# Fitting a nanobody to an OmpA-like domain

A tyrosine sits on a helix of our target, an OmpA-like domain-containing protein from an unclassified Halomonas, offering a ring to pack against and a hydroxyl for hydrogen bonds. Our binder is a nanobody. All structures and binding effects here come from computation, not from experiments.

Target sequence, possibly one domain of the protein: MLGAFEGDVSVEGHTDSIPIATARFPSNWELSSARAIAVLRYLAELGIDIERLRAVGYAETRPLESNDSAEGRAMNRRVELLLKQELGAR

Starting nanobody: QVQLVESGGGLVQVGGSLRLSCVVSGSYSDSDPLGWYRQAPGKRREMVADILSGGIPVYAGSVKGRFTISRDNAKKTSYLQMNNVKPEDTGVYYCRLLSRRSYWGQGTQVTVSS

Predicted starting complex, target first:
């Protein structure tokens, strides 16, 4: 599924800069974390070892593109999979 | 039954751009995950980008900020916009739909040259 990589996978959620405050998602921190968790659960269902997975929410703090346009904001609403290099066991 | 046909592959210079398309036919749900994988010579097939139910795009870290996945359900098509390509992006790109099972296209070759 993730090629031959056998190390840990960090599932990293992101939002655009538009503030959110709903009962389910009080802030972009909750929203980005929930996105990461949804993707983590998807990967687990596909057979990725759950001990290899972690979910991290970044809210709007790591934009790929400018938040000044609708197009840029759409590109910021995303999840990224980062393959962590094994740091030498235990 | 579902069939997927990729197109848009070819030769592209380092730093260039290329747009891949995947047309899906047959019976499937618009909520079924539809994504792009690639396989370089001598390596296993790896995820490049995916769109889950709910429309959230997911990207491998190796392509972040350079590739954009999109989906046009009216045209039954997924697109992978590849910008600022690197030599390591060379490989066969496969479209995949996950319904009750994985359905794969035949693949389209992308070759990045300097």
């Amino acid at each position: 599924m993730l090629g031959a990589f056998e190390g840990d996978v960090s599932v990293e959620g992101h939002t655009d800069s538009i503030p959110i405050a709903t009962a389910r998602f009080p802030s972009n921190w909750e929203l980005s974390s929930a996105r990461a968790i949804a993707v983590l659960r998807y990967l687990a269902e596909l057979g990725i070892d759950i001990e290899r997975l972690r979910a991290v929410g970044y809210a709007e703090t790591r934009p790929l593109e400018s938040n000044d346009s609708a197009e840029g904001r759409a590109m910021n609403r995303r999840v990224e999979l980062l393959l962590k290099q094994e740091l030498g066991a235990r | 039954q579902v069939q997927l046909v990729e197109s848009g592959g070819g030769l592209v210079q380092v730093g260039g751009s290329l747009r891949l398309s995947c047309v899906v036919s047959g019976s499937y749900s618009d909520s079924d995950p539809l994504g792009w994988y690639r396989q370089a010579p001598g390596k296993r097939r790896e995820m490049v980008a995916d769109i889950l139910s709910g429309g959230i795009p997911v990207y491998a870290g190796s392509v972040k900020g350079r590739f954009t996945i999109s989906r046009d359900n009216a045209k039954k098509t997924s697109y992978l916009q590849m910008n600022n390509v690197k030599p390591e992006d060379t490989g066969v790109y496969y479209c995949r739909l996950l319904s009750r099972r994985s359905y794969w296209g035949q693949g389209t070759q992308v070759t990045v040259s300097s």

Numbering runs sequentially along each chain, with no antibody scheme. The tyrosine is target Y42, and residues from all three of the nanobody's CDR loops surround it. CDR2 also pairs, backbone to backbone, with the target strand carrying V79 and L81. Each step mutates the nanobody and compares it with the baseline, the best design so far.

## Step 1: S99G

S99, in CDR3, has no steady contact with the target. With glycine here, the modelled interface deteriorates sharply, and no reliable pose emerges. Contacts don't explain this, though glycine may loosen the loop that presents the nanobody's R96 and L98 to target Y42.

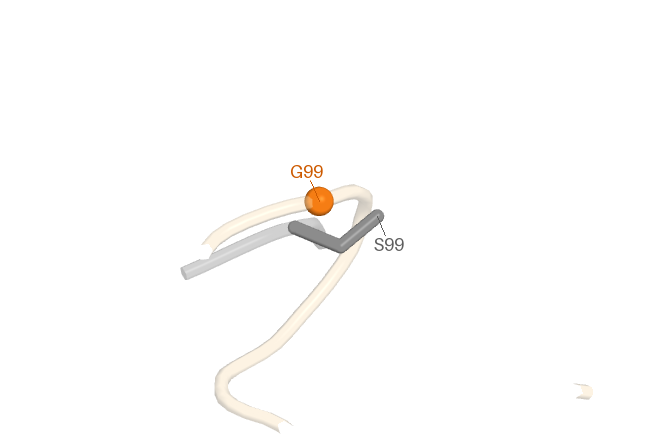
S99G has no target residue near enough to draw; close-ups show the old side chain in gray, the new in orange and target residues in blue. These views use one predicted model apiece and draw its polar contacts as dashes; the text goes by what most predictions agree on, which may be fewer bonds.

## Step 2: Y59R

Y59, in CDR2, packs against target R78, and its backbone hydrogen-bonds to target V79 and L81. Arginine is predicted to be very harmful. The variant finds no convincing placement, perhaps because it trades a flat ring for a positive charge beside the target's own arginine.

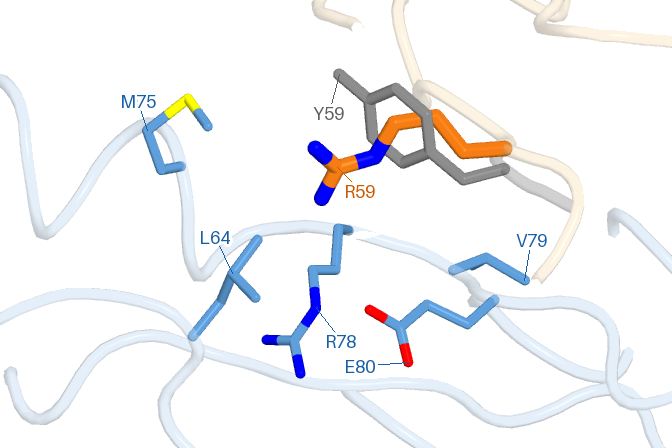
Y59R is shown with target M75, R78, V79 and E80.

## Step 3: V58Y

The neighboring V58 nestles against target V39, V79 and L81, a hydrophobic patch where helix meets strand. Predicted affinity decreases steeply with tyrosine. The model cannot settle on a pose, and the ring is probably too bulky for this space.

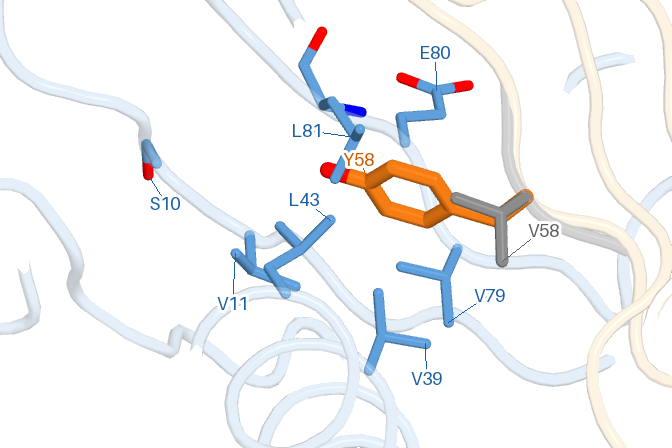
V58Y, laid onto the baseline pose, is shown with target V39, L43, V79 and L81.

## Step 4: V58D

Aspartate now replaces the same valine, facing target V39, V79 and L81. This is predicted to diminish binding. The nanobody adopts a different pose, where D58 forms salt bridges with target R73 and R77, touches A70 and lies near the like-charged D16. Burying a charge in the original oily patch is probably too costly, and the new salt bridges don't appear to compensate.

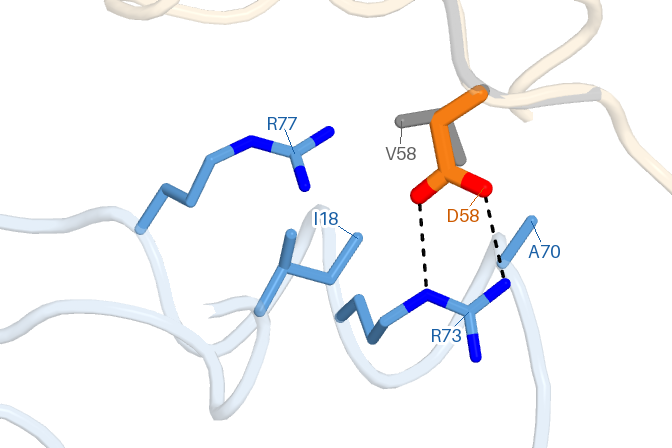
V58D is shown with target I18, A70, R73 and R77, with the old binder laid onto the variant's pose.

## Step 5: P57L

P57, in CDR2, rests against target R78 and makes a backbone hydrogen bond to target V79. Leucine is predicted to be helpful, and P57L joins the baseline.

The hydrogen bond stays, but the R78 contact goes, as does the packing of I56 on target R35 and of V58 on target V79. Lost contacts hardly explain a gain. One possibility is that removing proline's ring lets the backbone pair more comfortably with the target strand.

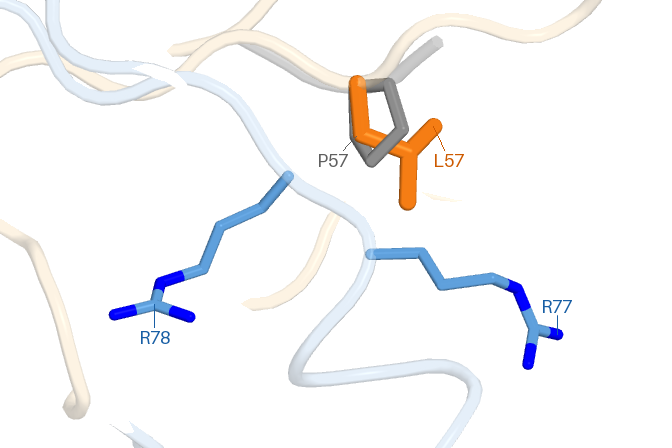
P57L is shown with target R77 and R78.

## Step 6: L98R

L98, in CDR3, leans on target Y42. Swapping it for arginine is predicted to diminish binding severely. No dependable pose results, suggesting that a long, charged side chain cannot stand in for leucine's nonpolar surface against the ring.

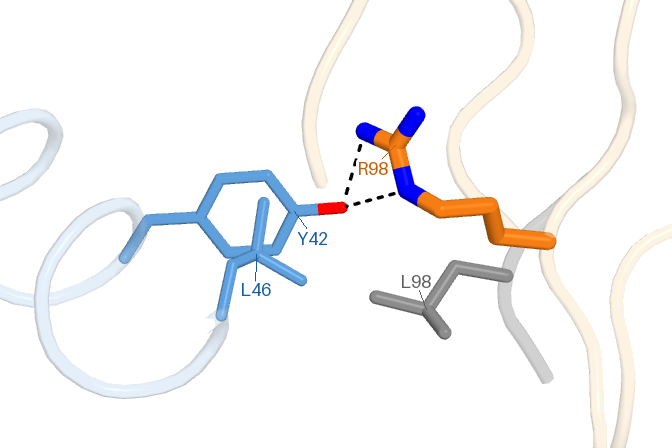
L98R is shown with target Y42 and L46.

## Step 7: S53K

S53 lies in CDR2 and makes no consistent target contact. Lysine brings a large decrease in predicted affinity and leaves the pose uncertain. The contacts offer no explanation, although the added length or charge might disturb the loop.

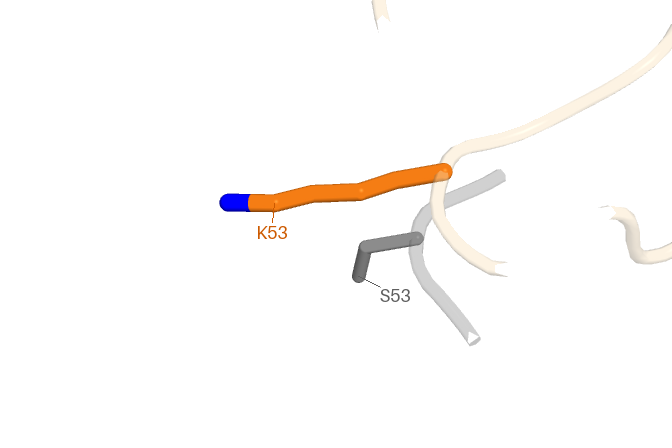
S53K is shown with no target residue close enough to draw.

## Step 8: L98V

Here L98, which packs against target Y42, becomes the shorter valine. The modelled interface deteriorates badly. V98 only grazes the tyrosine, and the nanobody's R96 loses its hydrogen bond to it. Taken with the arginine result, this suggests the position needs both nonpolar character and enough reach.

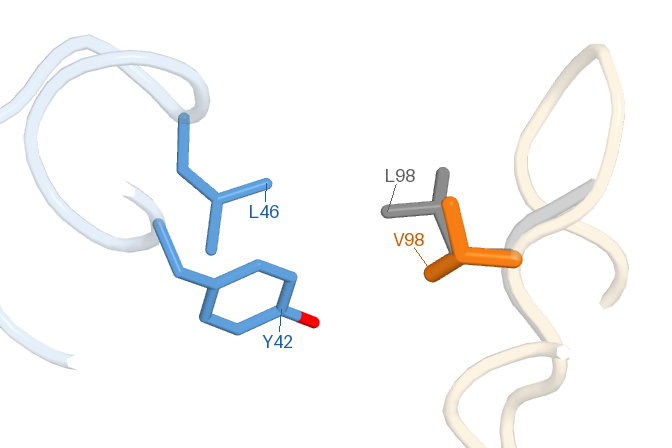
L98V is shown with target Y42 and L46.

## Step 9: Y59F

Phenylalanine removes just the hydroxyl from Y59, which lies against target R78 and pairs through its backbone with target V79 and L81. The mutation is predicted to be highly harmful.

F59 keeps those contacts and adds target M75, while I56 and L57 regain their packing on target R35 and R78. However, D50 stops packing against target Y42, and L52 leaves target V39. A subtle shift against the helix may be responsible, but the contacts don't reveal why the hydroxyl matters.

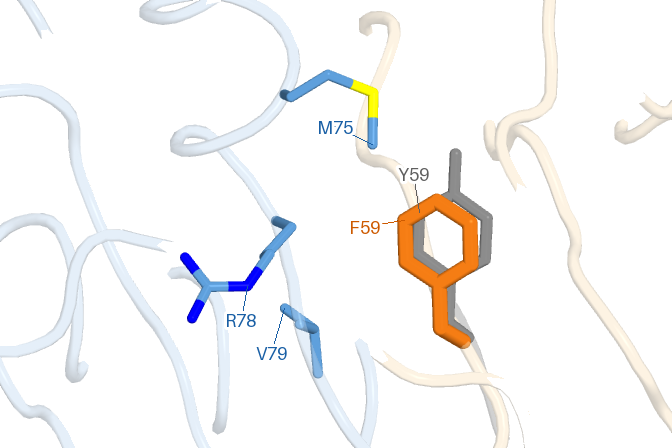
Y59F is shown with target M75, R78 and V79.

## Step 10: R96M

R96, in CDR3, hydrogen-bonds to target Y42. With methionine, predicted affinity decreases dramatically. The complex has no trustworthy pose, plausibly because methionine keeps much of arginine's length but lacks its hydrogen-bond donors.

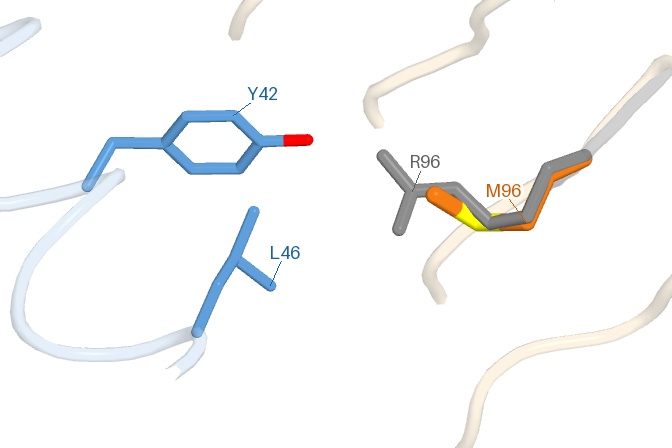
R96M, laid onto the baseline pose, is shown with target Y42 and L46.

## Step 11: P33A

P33 is CDR1's contact with target Y42. Alanine is predicted to diminish binding greatly. A33 still touches the tyrosine, so the cause isn't evident from contacts alone. Proline's rigidity may hold the loop in a shape that suits the ring.

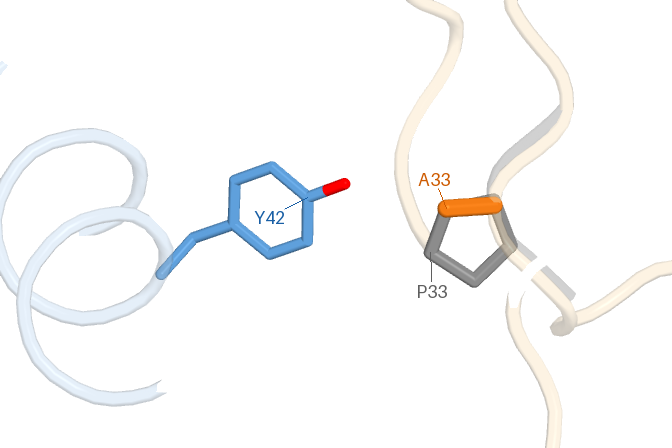
P33A is shown with target Y42.

## Step 12: L52V

L52, in CDR2, packs against target V39 and Y42. When it is trimmed to valine, the modelled interface improves, so the baseline now carries P57L/L52V.

V52 keeps the tyrosine contact and gives up V39, while I56 gains packing on target R35 and V79. The smaller side chain may let the loop settle closer to the target.

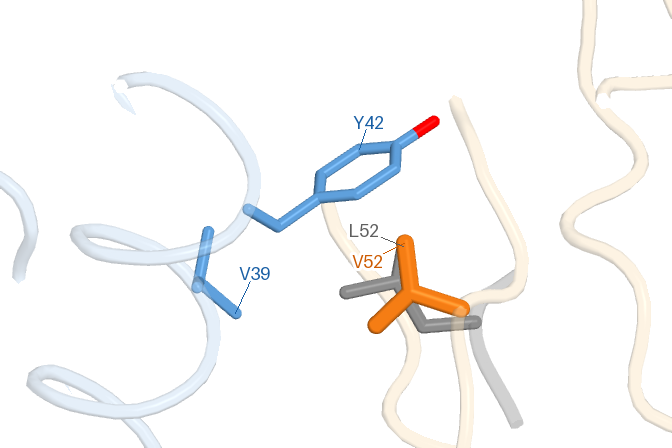
L52V is shown with target V39 and Y42.

## Step 13: V58A

In this baseline, V58 again touches target V39, V79 and L81. Alanine is predicted to be harmful. A58 reaches only V39, probably leaving the patch underfilled. With larger, charged and smaller replacements all faring worse, valine appears well matched in size and chemistry.

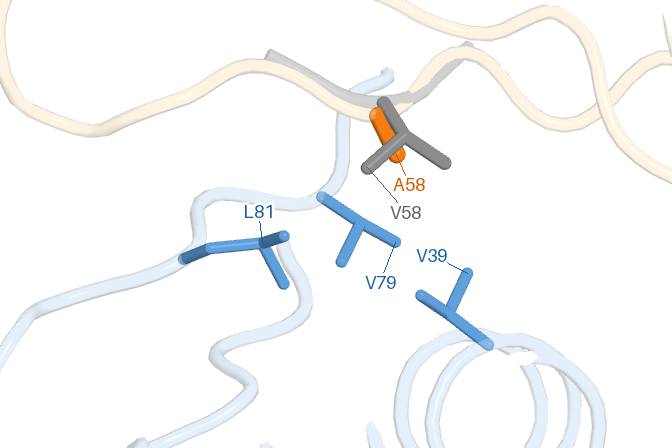
V58A is shown with target V39, V79 and L81.

## Step 14: R96L

Leucine takes the place of R96, the CDR3 hydrogen-bond partner of target Y42. The modelled interface deteriorates markedly. The pose shifts, and L96 finds no lasting contact. As with methionine, a nonpolar side chain seems unable to replace the polar link to the tyrosine.

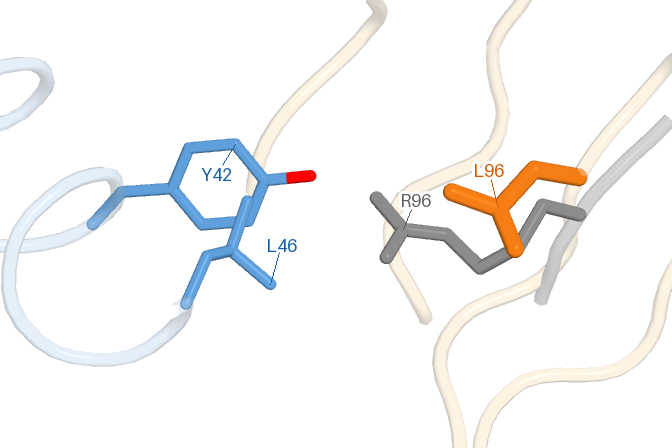
R96L is shown with target Y42 and L46.

## Step 15: I56L

I56, in CDR2, sits against target R35 and V79. Predicted affinity decreases with its isomer, leucine. L56 touches the same residues, so any difference probably lies in finer details. Isoleucine branches nearer the backbone, which may give a snugger fit or favor an extended strand.

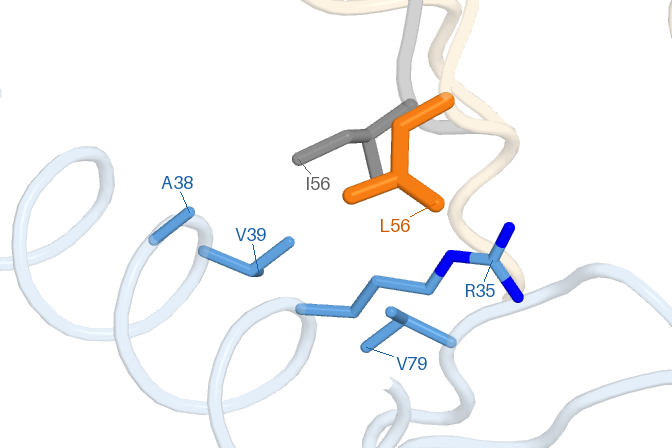
I56L is shown with target R35, A38, V39 and V79.

## Step 16: S53A

S53, still without a steady target partner, becomes alanine. The change is predicted to be harmless but offers no clear gain, so serine stays. A53 makes no stable contact either. Alongside the lysine result, this suggests that a small side chain matters more here than the hydroxyl.

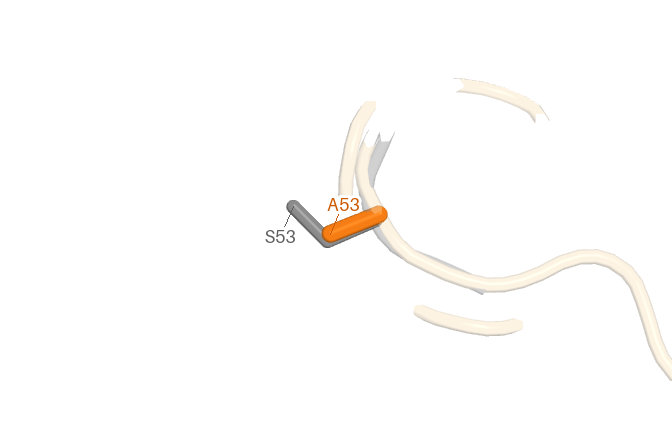
S53A is shown with no target residue within drawing range.

## What this target wants

The best design is P57L/L52V, with a confidently modelled interface and predicted binding far better than at the start.

Final nanobody: QVQLVESGGGLVQVGGSLRLSCVVSGSYSDSDPLGWYRQAPGKRREMVADIVSGGILVYAGSVKGRFTISRDNAKKTSYLQMNNVKPEDTGVYYCRLLSRRSYWGQGTQVTVSS

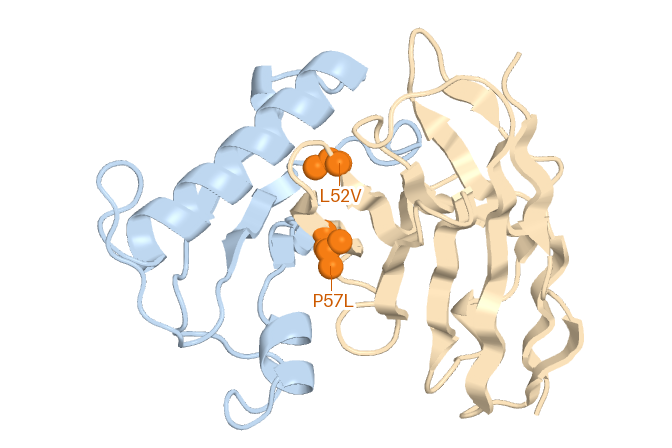
The final complex shows the target in pale blue, the nanobody in pale orange and the mutated side chains as orange spheres.

The predictions favor enclosing target Y42 with both polar and nonpolar partners. The nanobody's D50 and R96 supply hydrogen bonds, while rigid P33, compact V52 and the longer L98 supply packing.

They also favor pairing the backbone of nanobody residues 57, 59 and 61 with target V79 and L81. Along this stretch, the preferred side chains are isoleucine at 56, leucine over proline at 57, valine at 58 for the hydrophobic patch, and tyrosine at 59 against target R78. Framework K64 adds a salt bridge to target E80, though neither it nor D50 is tested by mutation.

In the nanobody, the predictions argue against bulk, charge or a smaller residue at 58, nonpolar replacements at 96, and charge or shorter reach at 98. They also discourage lysine at 53 and glycine at 99, even though neither position steadily touches the target. Even conservative swaps such as Y59F and I56L fare worse, so these positions seem to ask for a particular side chain rather than a general class.